Biochemist: A tryptophan just ahead of a glycine-containing loop marks this site on bacterial phosphoribosyl-AMP cyclohydrolase.

The target is: MKKTSDQSQPAGPDAVSFAPRNSIEQVEEQAELAPKFDADGLITCVTTDAESGEVLMLGYMNTDALARTITTGEAHYWSRSREVLWHKGATSGLVQEVVEMRIDDDQDAVWLRVKVAGSGASCHVGYFSCFYRQVPVGADRINGEALVFVERHKTFDPADVYGDAPNPTRL

The starting minibinder is: PPPLPLSPFSEALLRHLRANASPRSRAKINQFLRDLAAYVAEIRAEGDPGVTDDALEFIIDQEMRDFAVLLHEAEQEEQQQQ

The two are predicted to dock like this:
């Protein structure tokens, strides 16, 4: 007996078909989508702002997150520390709309070029990129390892937006 | 249905957002909480035993942060158009 409705074909992670990895030539030179997940079942994901090219964050995807990102056009990530799939913006509406997804030569990393609604802030601290501090290197190490902020101003004031809510980040 | 597992961050943030909220902002908050509850229910219905209240708190905290930014921006835009 078929499912009871046309919508009974749920949009699940297995809606996307990943090809087997049969040869180096097939993986590097042909058009089959054959991602390589690491030993923990994860593929790395770099996410950039499509307009500026700025790197916003680095994240991870398991098979489910990658498949859902492909089918929805909205970024899904796997939290390693919490072991949960999260659809960024699923409730708030601040989704990372995928303008383009690229995959690297051996298909073990993806690059999402995204458009973010609102002020464009992608970091909870209030900066545009999660990479808002510079580590001094080479000659720039004149005064040690003190981080240098490369964004001049936050796109929002966390005190105005969050009040005195305690920061949930874990050390 | 089980209540949303709100972290201390999300509880305090929700209190902050409701303080002096306009009727329009209150409506947006209530709609967000309904959508959030539906999303959490969807996650729970998938039945993954690895999805703990701690994992749900993380998801909720991420969505609460984003919603707070959106609400703030909407309130600023409404003030500028008046």
């Amino acid at each position: 007996m078929k499912k009871t409705s046309d919508q009974s074909q749920p949009a699940g992670p297995d809606a996307v078909s990943f090809a087997p990895r049969n040869s180096i030539e097939q993986v590097e030179e042909q058009a089959e989508l054959a991602p390589k997940f690491d030993a923990d079942g994860l593929i790395t994901c770099v996410t950039t702002d499509a307009e500026s090219g700025e790197v916003l964050m680095l994240g991870y995807m398991n098979t489910d997150a990658l498949a859902r990102t492909i089918t929805t056009g909205e970024a899904h990530y796997w939290s390693r520390s919490r072991e949960v799939l999260w659809h960024k913006g699923a409730t708030s509406g601040l989704v990372q709309e995928v303008v383009e997804m690229r995959i690297d030569d051996d298909q073990d990393a993806v690059w999402l070029r995204v458009k973010v609604a609102g002020s464009g802030a992608s970091c909870h601290v209030g900066y545009f990129s999660c990479f808002y501090r510079q580590v001094p290197v080479g000659a720039d190490r004149i005064n040690g390892e003190a981080l240098v902020f490369v964004e001049r101003h936050k796109t929002f004031d966390p005190a105005d937006v969050y009040g005195d809510a305690p920061n949930p980040t874990r050390l | 249905p089980p209540p949303l597992p709100l972290s201390p961050f999300s509880e305090a943030l929700l209190r902050h957002l409701r303080a002096n909220a306009s009727p329009r902002s209150r409506a947006k908050i209530n709609q967000f909480l309904r959508d959030l509850a539906a999303y959490v229910a969807e996650i729970r219905a998938e039945g993954d035993p690895g999805v703990t209240d701690d994992a749900l708190e993380f998801i909720i905290d991420q969505e609460m942060r984003d919603f707070a930014v959106l609400l703030h921006e909407a309130e600023q835009e409404e003030q500028q158009q008046q």

Structural biologist: Every structure and change in binding here is computed rather than measured. Residues I cite from 79 upward are the target's; lower ones are the binder's unless I say otherwise.

Biochemist: What comes of aspartate 35 to lysine, alanine 68 to glycine and valine 69 to isoleucine?

Structural biologist: Predicted affinity increases, and this mutant becomes the working design. Lys35, on helix 2, rests against target Thr91, which aspartate only grazes. On helix 3, Gly68 gives up Tyr162, while the larger Ile69 stays against Phe156. Fuller packing may help, but no substitution earns sole credit.

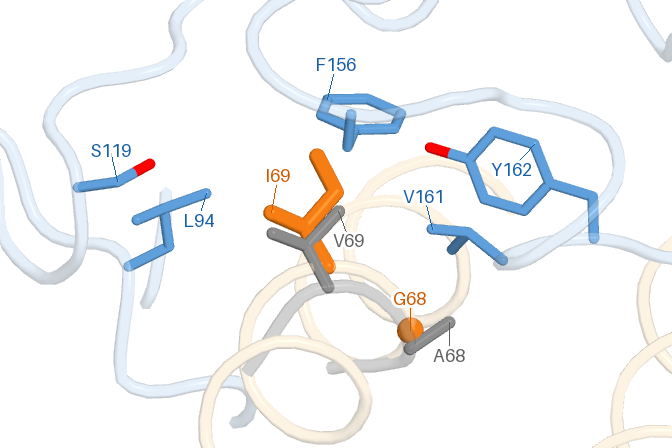
Valine 69 to isoleucine and alanine 68 to glycine near Phe156 and Tyr162, with old side chains gray, new ones orange and target residues blue. Throughout, dashed lines are the polar contacts of just the one model drawn; some don't hold up in repeat predictions, and the text doesn't count them.

Biochemist: And glutamate 63 to leucine with glutamate 73 to threonine?

Structural biologist: That is a poorer predicted binder. Glu63, on helix 3, hydrogen-bonds to the target's Trp86, Thr91 and Ser92 side chains and the loop backbone from Gly89 to Ser92. Leucine can only lean on that loop. Thr73 also forfeits hydrogen bonds to Ser119, so either loss could matter.

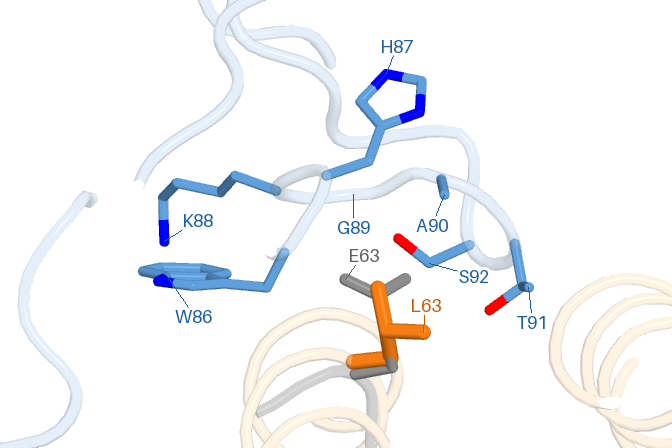
Glutamate 63 to leucine beside target Trp86 through Ser92.

Biochemist: Leucine 13 to glycine and phenylalanine 67 to isoleucine?

Structural biologist: The predicted effect is negative. Position 13, on helix 1, largely lets go of target Tyr162, as position 67, on helix 3, does of Ser92. Glycine may also loosen its helix.

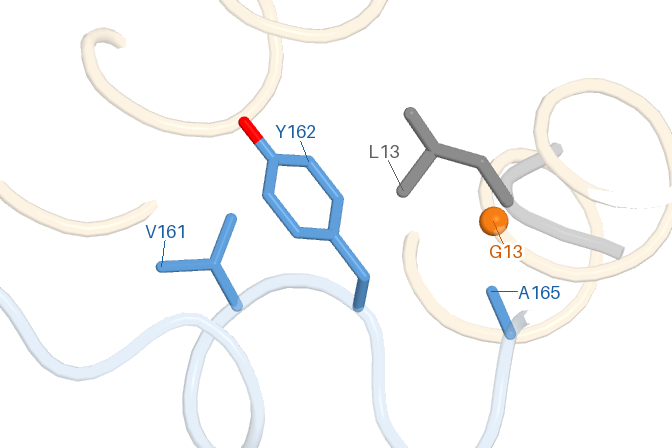
Leucine 13 to glycine near target Tyr162 and Ala165.

Biochemist: What about aspartate 54 to asparagine, glutamate 63 to aspartate and aspartate 66 to tyrosine?

Structural biologist: Predicted affinity decreases sharply. Helix 3 trades salt bridges for hydrogen bonds, with target Arg82 and Arg170 at position 54 and Lys88 at 66. Asp63 keeps only Thr91, probably being too short to reach the rest of the loop.

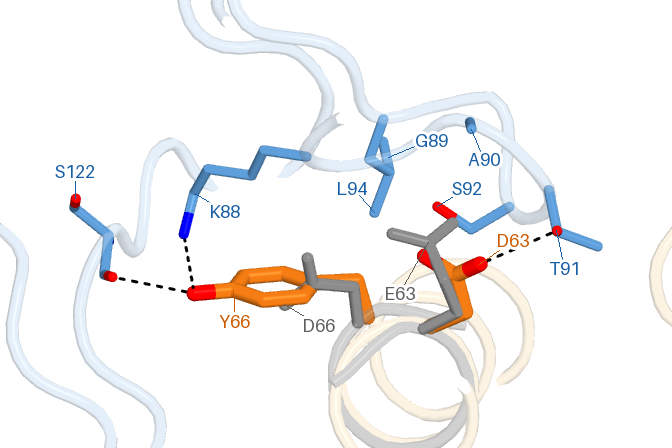
Glutamate 63 to aspartate and aspartate 66 to tyrosine near target Lys88 and Thr91.

Biochemist: Aspartate 54 to tyrosine, phenylalanine 58 to histidine and aspartate 66 to valine?

Structural biologist: This mutant is a much poorer predicted binder. It cannot be placed reliably on the target, so its contacts are unknown. It lacks two salt-bridging aspartates and the phenyl ring that lies against Ser79, Arg82 and Val84.

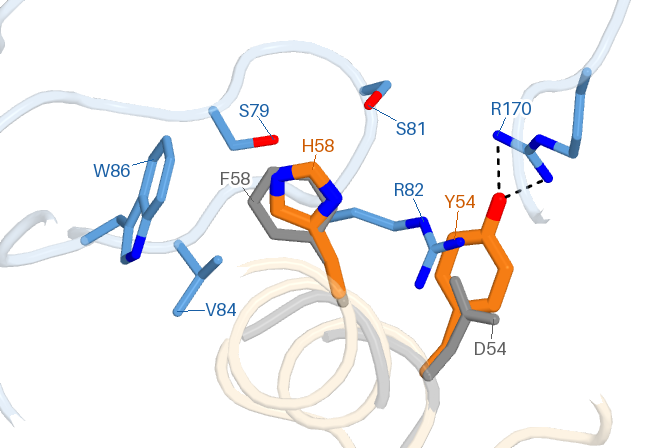
Phenylalanine 58 to histidine and aspartate 54 to tyrosine with target Arg82, Val84 and Arg170.

Biochemist: How do histidine 16 to leucine, arginine 65 to valine and isoleucine 69 back to valine fare?

Structural biologist: Predicted affinity decreases. All three still touch the target's aromatic residues, but Leu16 loses the hydrogen bond to Asp160's backbone, and Val65 those to His124 and Tyr162. Nonpolar contact alone seems insufficient here.

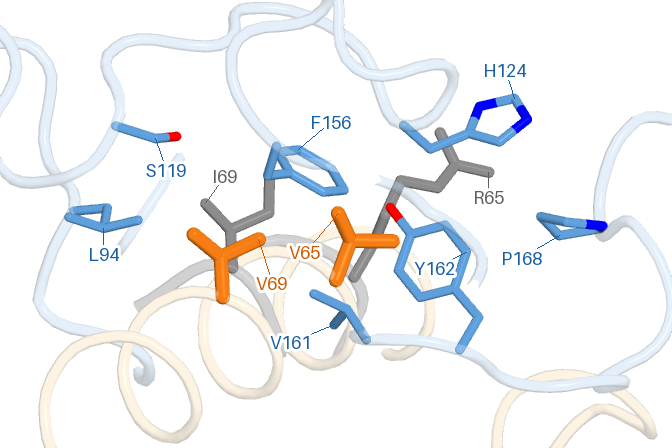
Arginine 65 to valine and isoleucine 69 to valine near target His124, Phe156 and Tyr162.

Biochemist: Phenylalanine 32 to proline with phenylalanine 58 to threonine?

Structural biologist: The predicted effect is strongly negative. Pro32 abandons target Thr91 and Ser92 and may distort helix 2. Thr58 hydrogen-bonds to Arg82 but no longer covers Ser79 or Val84.

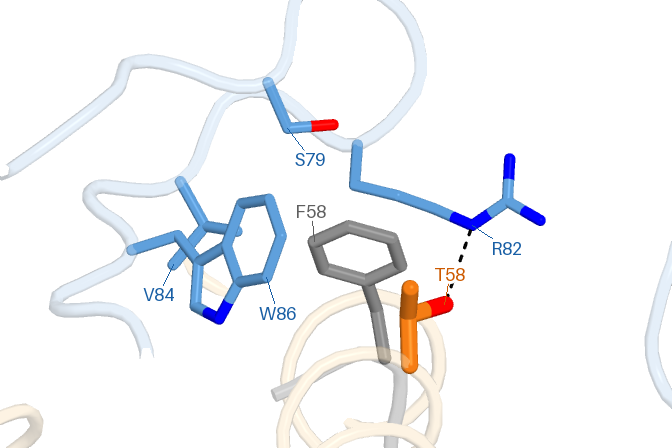
Phenylalanine 58 to threonine near target Ser79, Arg82 and Val84.

Biochemist: And phenylalanine 9 to arginine, isoleucine 59 to valine and phenylalanine 67 to valine?

Structural biologist: They make a poorer predicted binder. Arg9, on helix 1, keeps the target's Pro166 and Pro168 and adds Asn167, but leaves Tyr162 and Ala165. Val59 still meets Val84, whereas Val67 loses Ser92. Several small losses may add up.

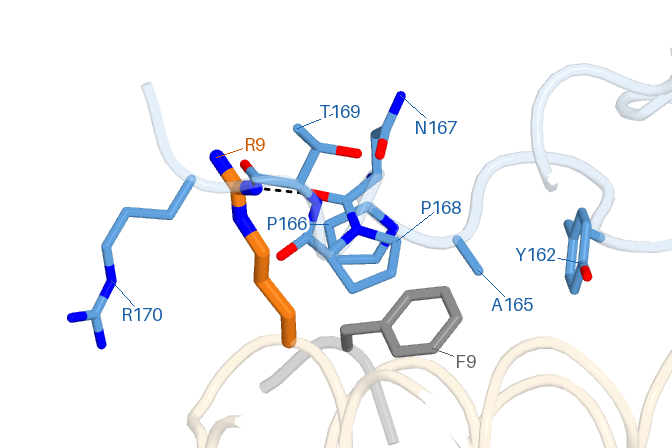
Phenylalanine 9 to arginine near target Tyr162, Pro166 and Pro168.

Biochemist: Tyrosine 39 to glutamate plus glutamate 63 to phenylalanine?

Structural biologist: Predicted affinity decreases greatly. On helix 2, Tyr39 hydrogen-bonds to target His87's backbone and lies against Ala90 and Thr91; glutamate merely brushes Thr91. Phe63 touches the loop but cannot supply the carboxylate's hydrogen bonds, a likely cost.

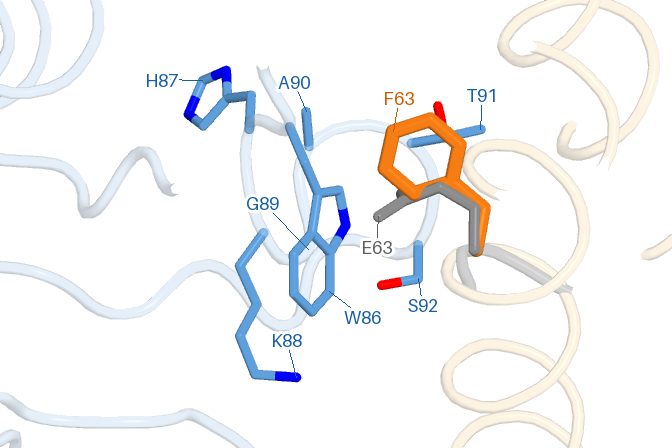
Glutamate 63 to phenylalanine beside target Gly89, Ala90 and Thr91.

Biochemist: What of alanine 55 to isoleucine and leucine 70 to valine?

Structural biologist: The result is a far poorer predicted binder. Early in helix 3, Ile55 adds target Arg82 to its Val84 contact, while neighboring Asp54 loses its backbone hydrogen bond to that arginine. Further along, Val70 keeps Leu94 but loses Gly93. Two beta-branched residues may unsettle the helix.

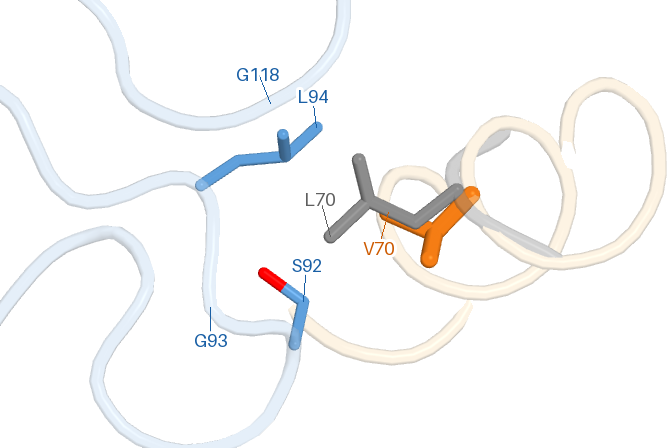
Leucine 70 to valine near target Gly93 and Leu94.

Biochemist: Phenylalanine 32 to tyrosine, glutamine 62 to methionine and aspartate 66 to glutamine?

Structural biologist: Predicted affinity is essentially unchanged, so the working design stays. Tyr32 adds a hydrogen bond to target Thr91, and Met62 sits against Trp86 as glutamine does. Gln66 loses the Lys88 salt bridge but hydrogen-bonds to Gly89, Ser92 and Leu94, which may compensate.

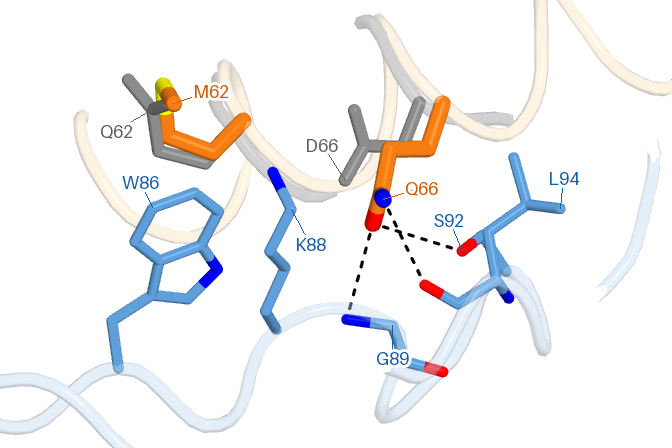
Aspartate 66 to glutamine and glutamine 62 to methionine near target Trp86, Lys88 and Leu94.

Biochemist: Glutamate 63 to aspartate, now with leucine 70 to methionine?

Structural biologist: The predicted effect is negative. Met70 retains target Leu94 and exchanges Gly93 for Ser92. Asp63 again holds only Thr91, suggesting that charge without reach is not enough.

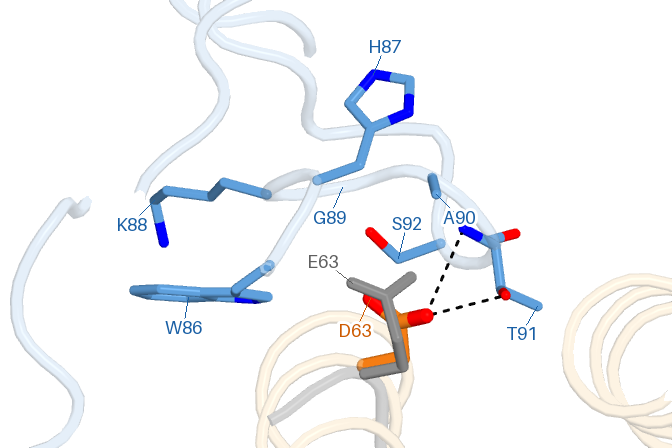
Glutamate 63 to aspartate beside target Trp86 through Ser92.

Biochemist: How about glutamate 46 to aspartate, alanine 55 to tyrosine and glutamate 63 to isoleucine?

Structural biologist: Predicted affinity decreases steeply, and no trustworthy bound arrangement emerges. The substitutions shorten the helix 2 residue that salt-bridges target Arg68, add bulk beside Val84 and remove the loop-binding carboxylate. Any could contribute.

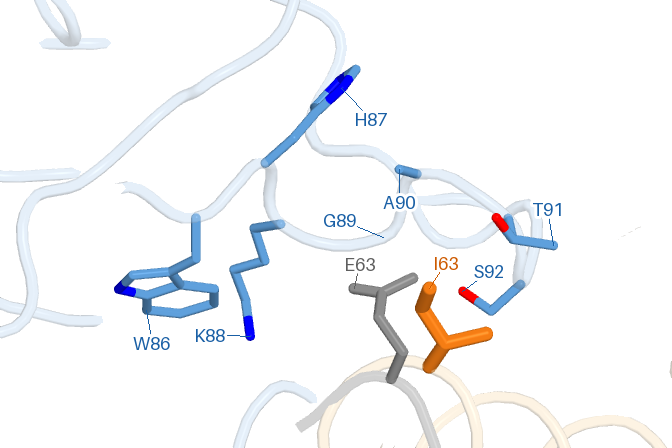
Glutamate 63 to isoleucine with target Trp86 through Ser92.

Biochemist: Phenylalanine 9 to serine and tyrosine 39 to aspartate?

Structural biologist: This is a better predicted binder and becomes the working design. Ser9 leaves target Tyr162 and Ala165 but keeps both prolines and hydrogen-bonds to Pro166's backbone. Asp39 replaces tyrosine's contacts with a hydrogen bond to Thr91, and Lys35 gains one to Ala90's backbone. These may outweigh the lost ring packing and Glu63's lost bond to the Thr91 side chain.

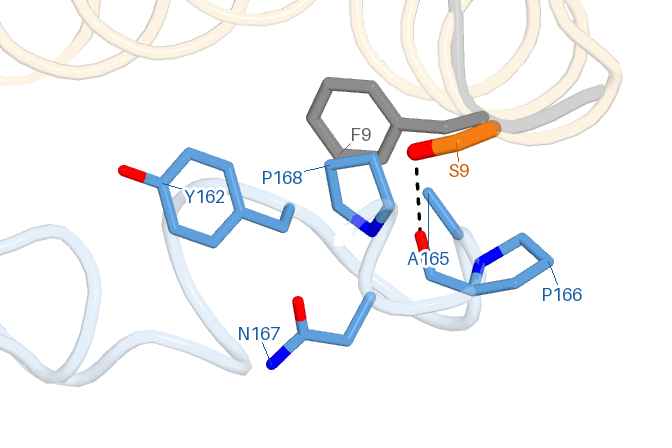
Phenylalanine 9 to serine near target Pro166 and Pro168.

Biochemist: And alanine 55 to threonine with leucine 70 to tryptophan?

Structural biologist: There is a large negative predicted effect. Thr55 still meets target Val84, Trp70 keeps Leu94 without Gly93, and Glu63 loses a hydrogen bond to Ser92. Such modest changes don't explain the size of the drop.

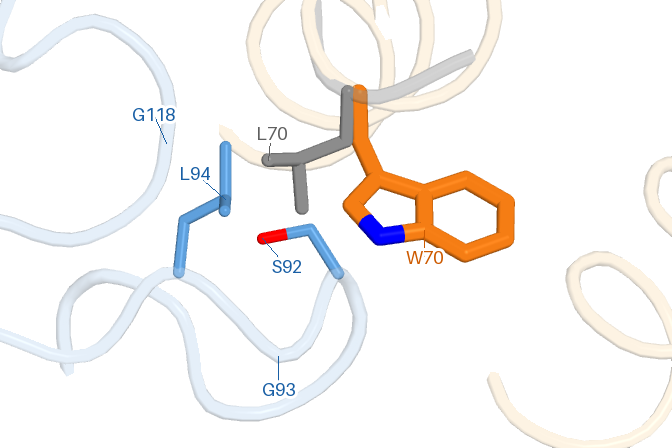
Leucine 70 to tryptophan near target Gly93 and Leu94.

Biochemist: Isoleucine 59 to methionine and glutamate 63 to alanine?

Structural biologist: That mutant is a much poorer predicted binder. Met59 preserves the contact with target Val84, but Ala63 only touches Thr91, and Asp66 loses its Lys88 salt bridge. The missing hydrogen bonds at 63 are the likelier cause.

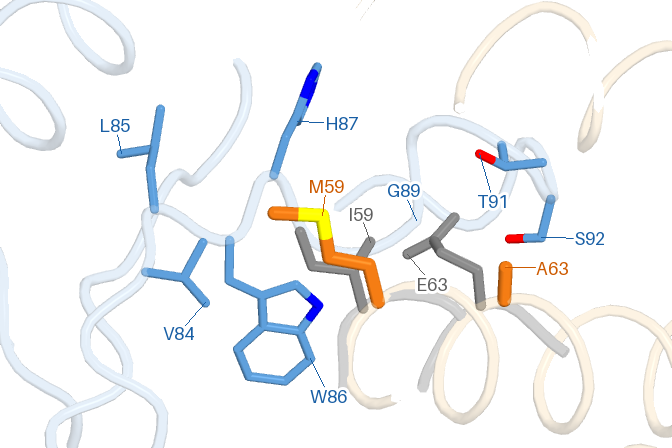
Glutamate 63 to alanine and isoleucine 59 to methionine near target Val84, Trp86 and Thr91.

Biochemist: Leucine 36 to phenylalanine with aspartate 66 to glutamate?

Structural biologist: Predicted affinity decreases. Phe36, on helix 2, stays against target Thr91. Glu66 keeps Lys88 and Leu94 and gains a hydrogen bond to Ser92, while Glu63 loses one. The carboxylates may compete, although the bulkier ring could also be responsible.

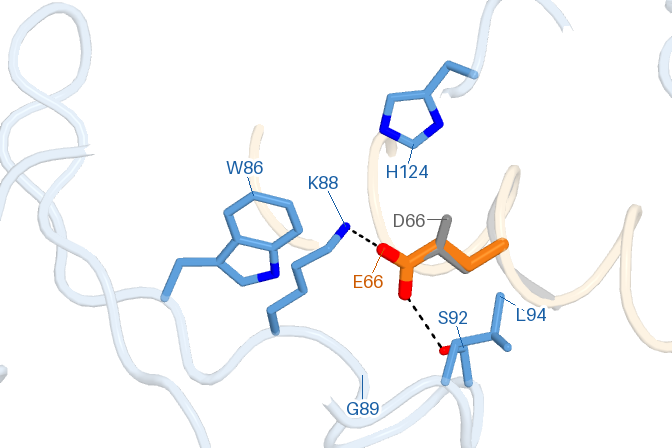
Aspartate 66 to glutamate near target Lys88, Ser92 and Leu94.

Biochemist: Which design is best overall?

Structural biologist: The one carrying Ser9, Lys35, Asp39, Gly68 and Ile69. It is a far better predicted binder than the start, with a confidently modelled interface.

Its sequence is: PPPLPLSPSSEALLRHLRANASPRSRAKINQFLRKLAADVAEIRAEGDPGVTDDALEFIIDQEMRDFGILLHEAEQEEQQQQ

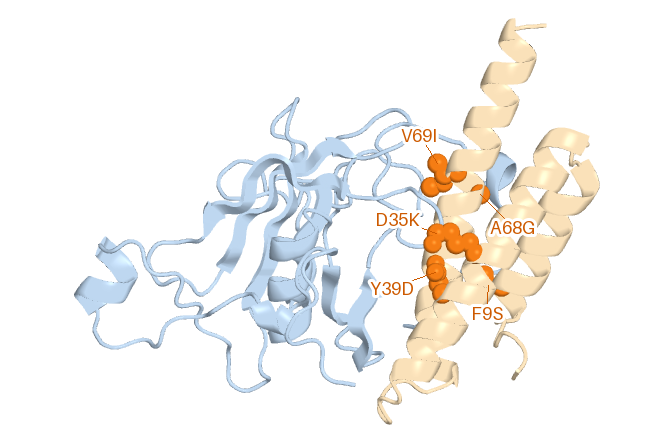
The final complex, target pale blue and binder pale orange, with side chains that differ from the start as orange spheres.

Biochemist: So what does this target want?

Structural biologist: Substitutions always come in groups here, so individual preferences are inferred. The predictions favor an interface carried by helix 3, with Glu63 hydrogen-bonding to target Trp86 and the Gly89 to Ser92 loop. Around it they favor acidic Asp54, small Ala55, aromatic Phe58, hydrophobic Ile69 and Leu70, and long polar Arg65 and Glu73. Position 66 suits aspartate and appears to tolerate glutamine.

On the other helices, they favor Leu13 and His16 against target Tyr162, an aromatic ring at 32 and Lys35 beside Thr91, and short hydrogen-bonding side chains at 9 and 39. They disfavor shortening Glu63 or making it hydrophobic, enlarging Ala55, replacing Phe58 or Leu70, and putting glycine at 13 or proline at 32.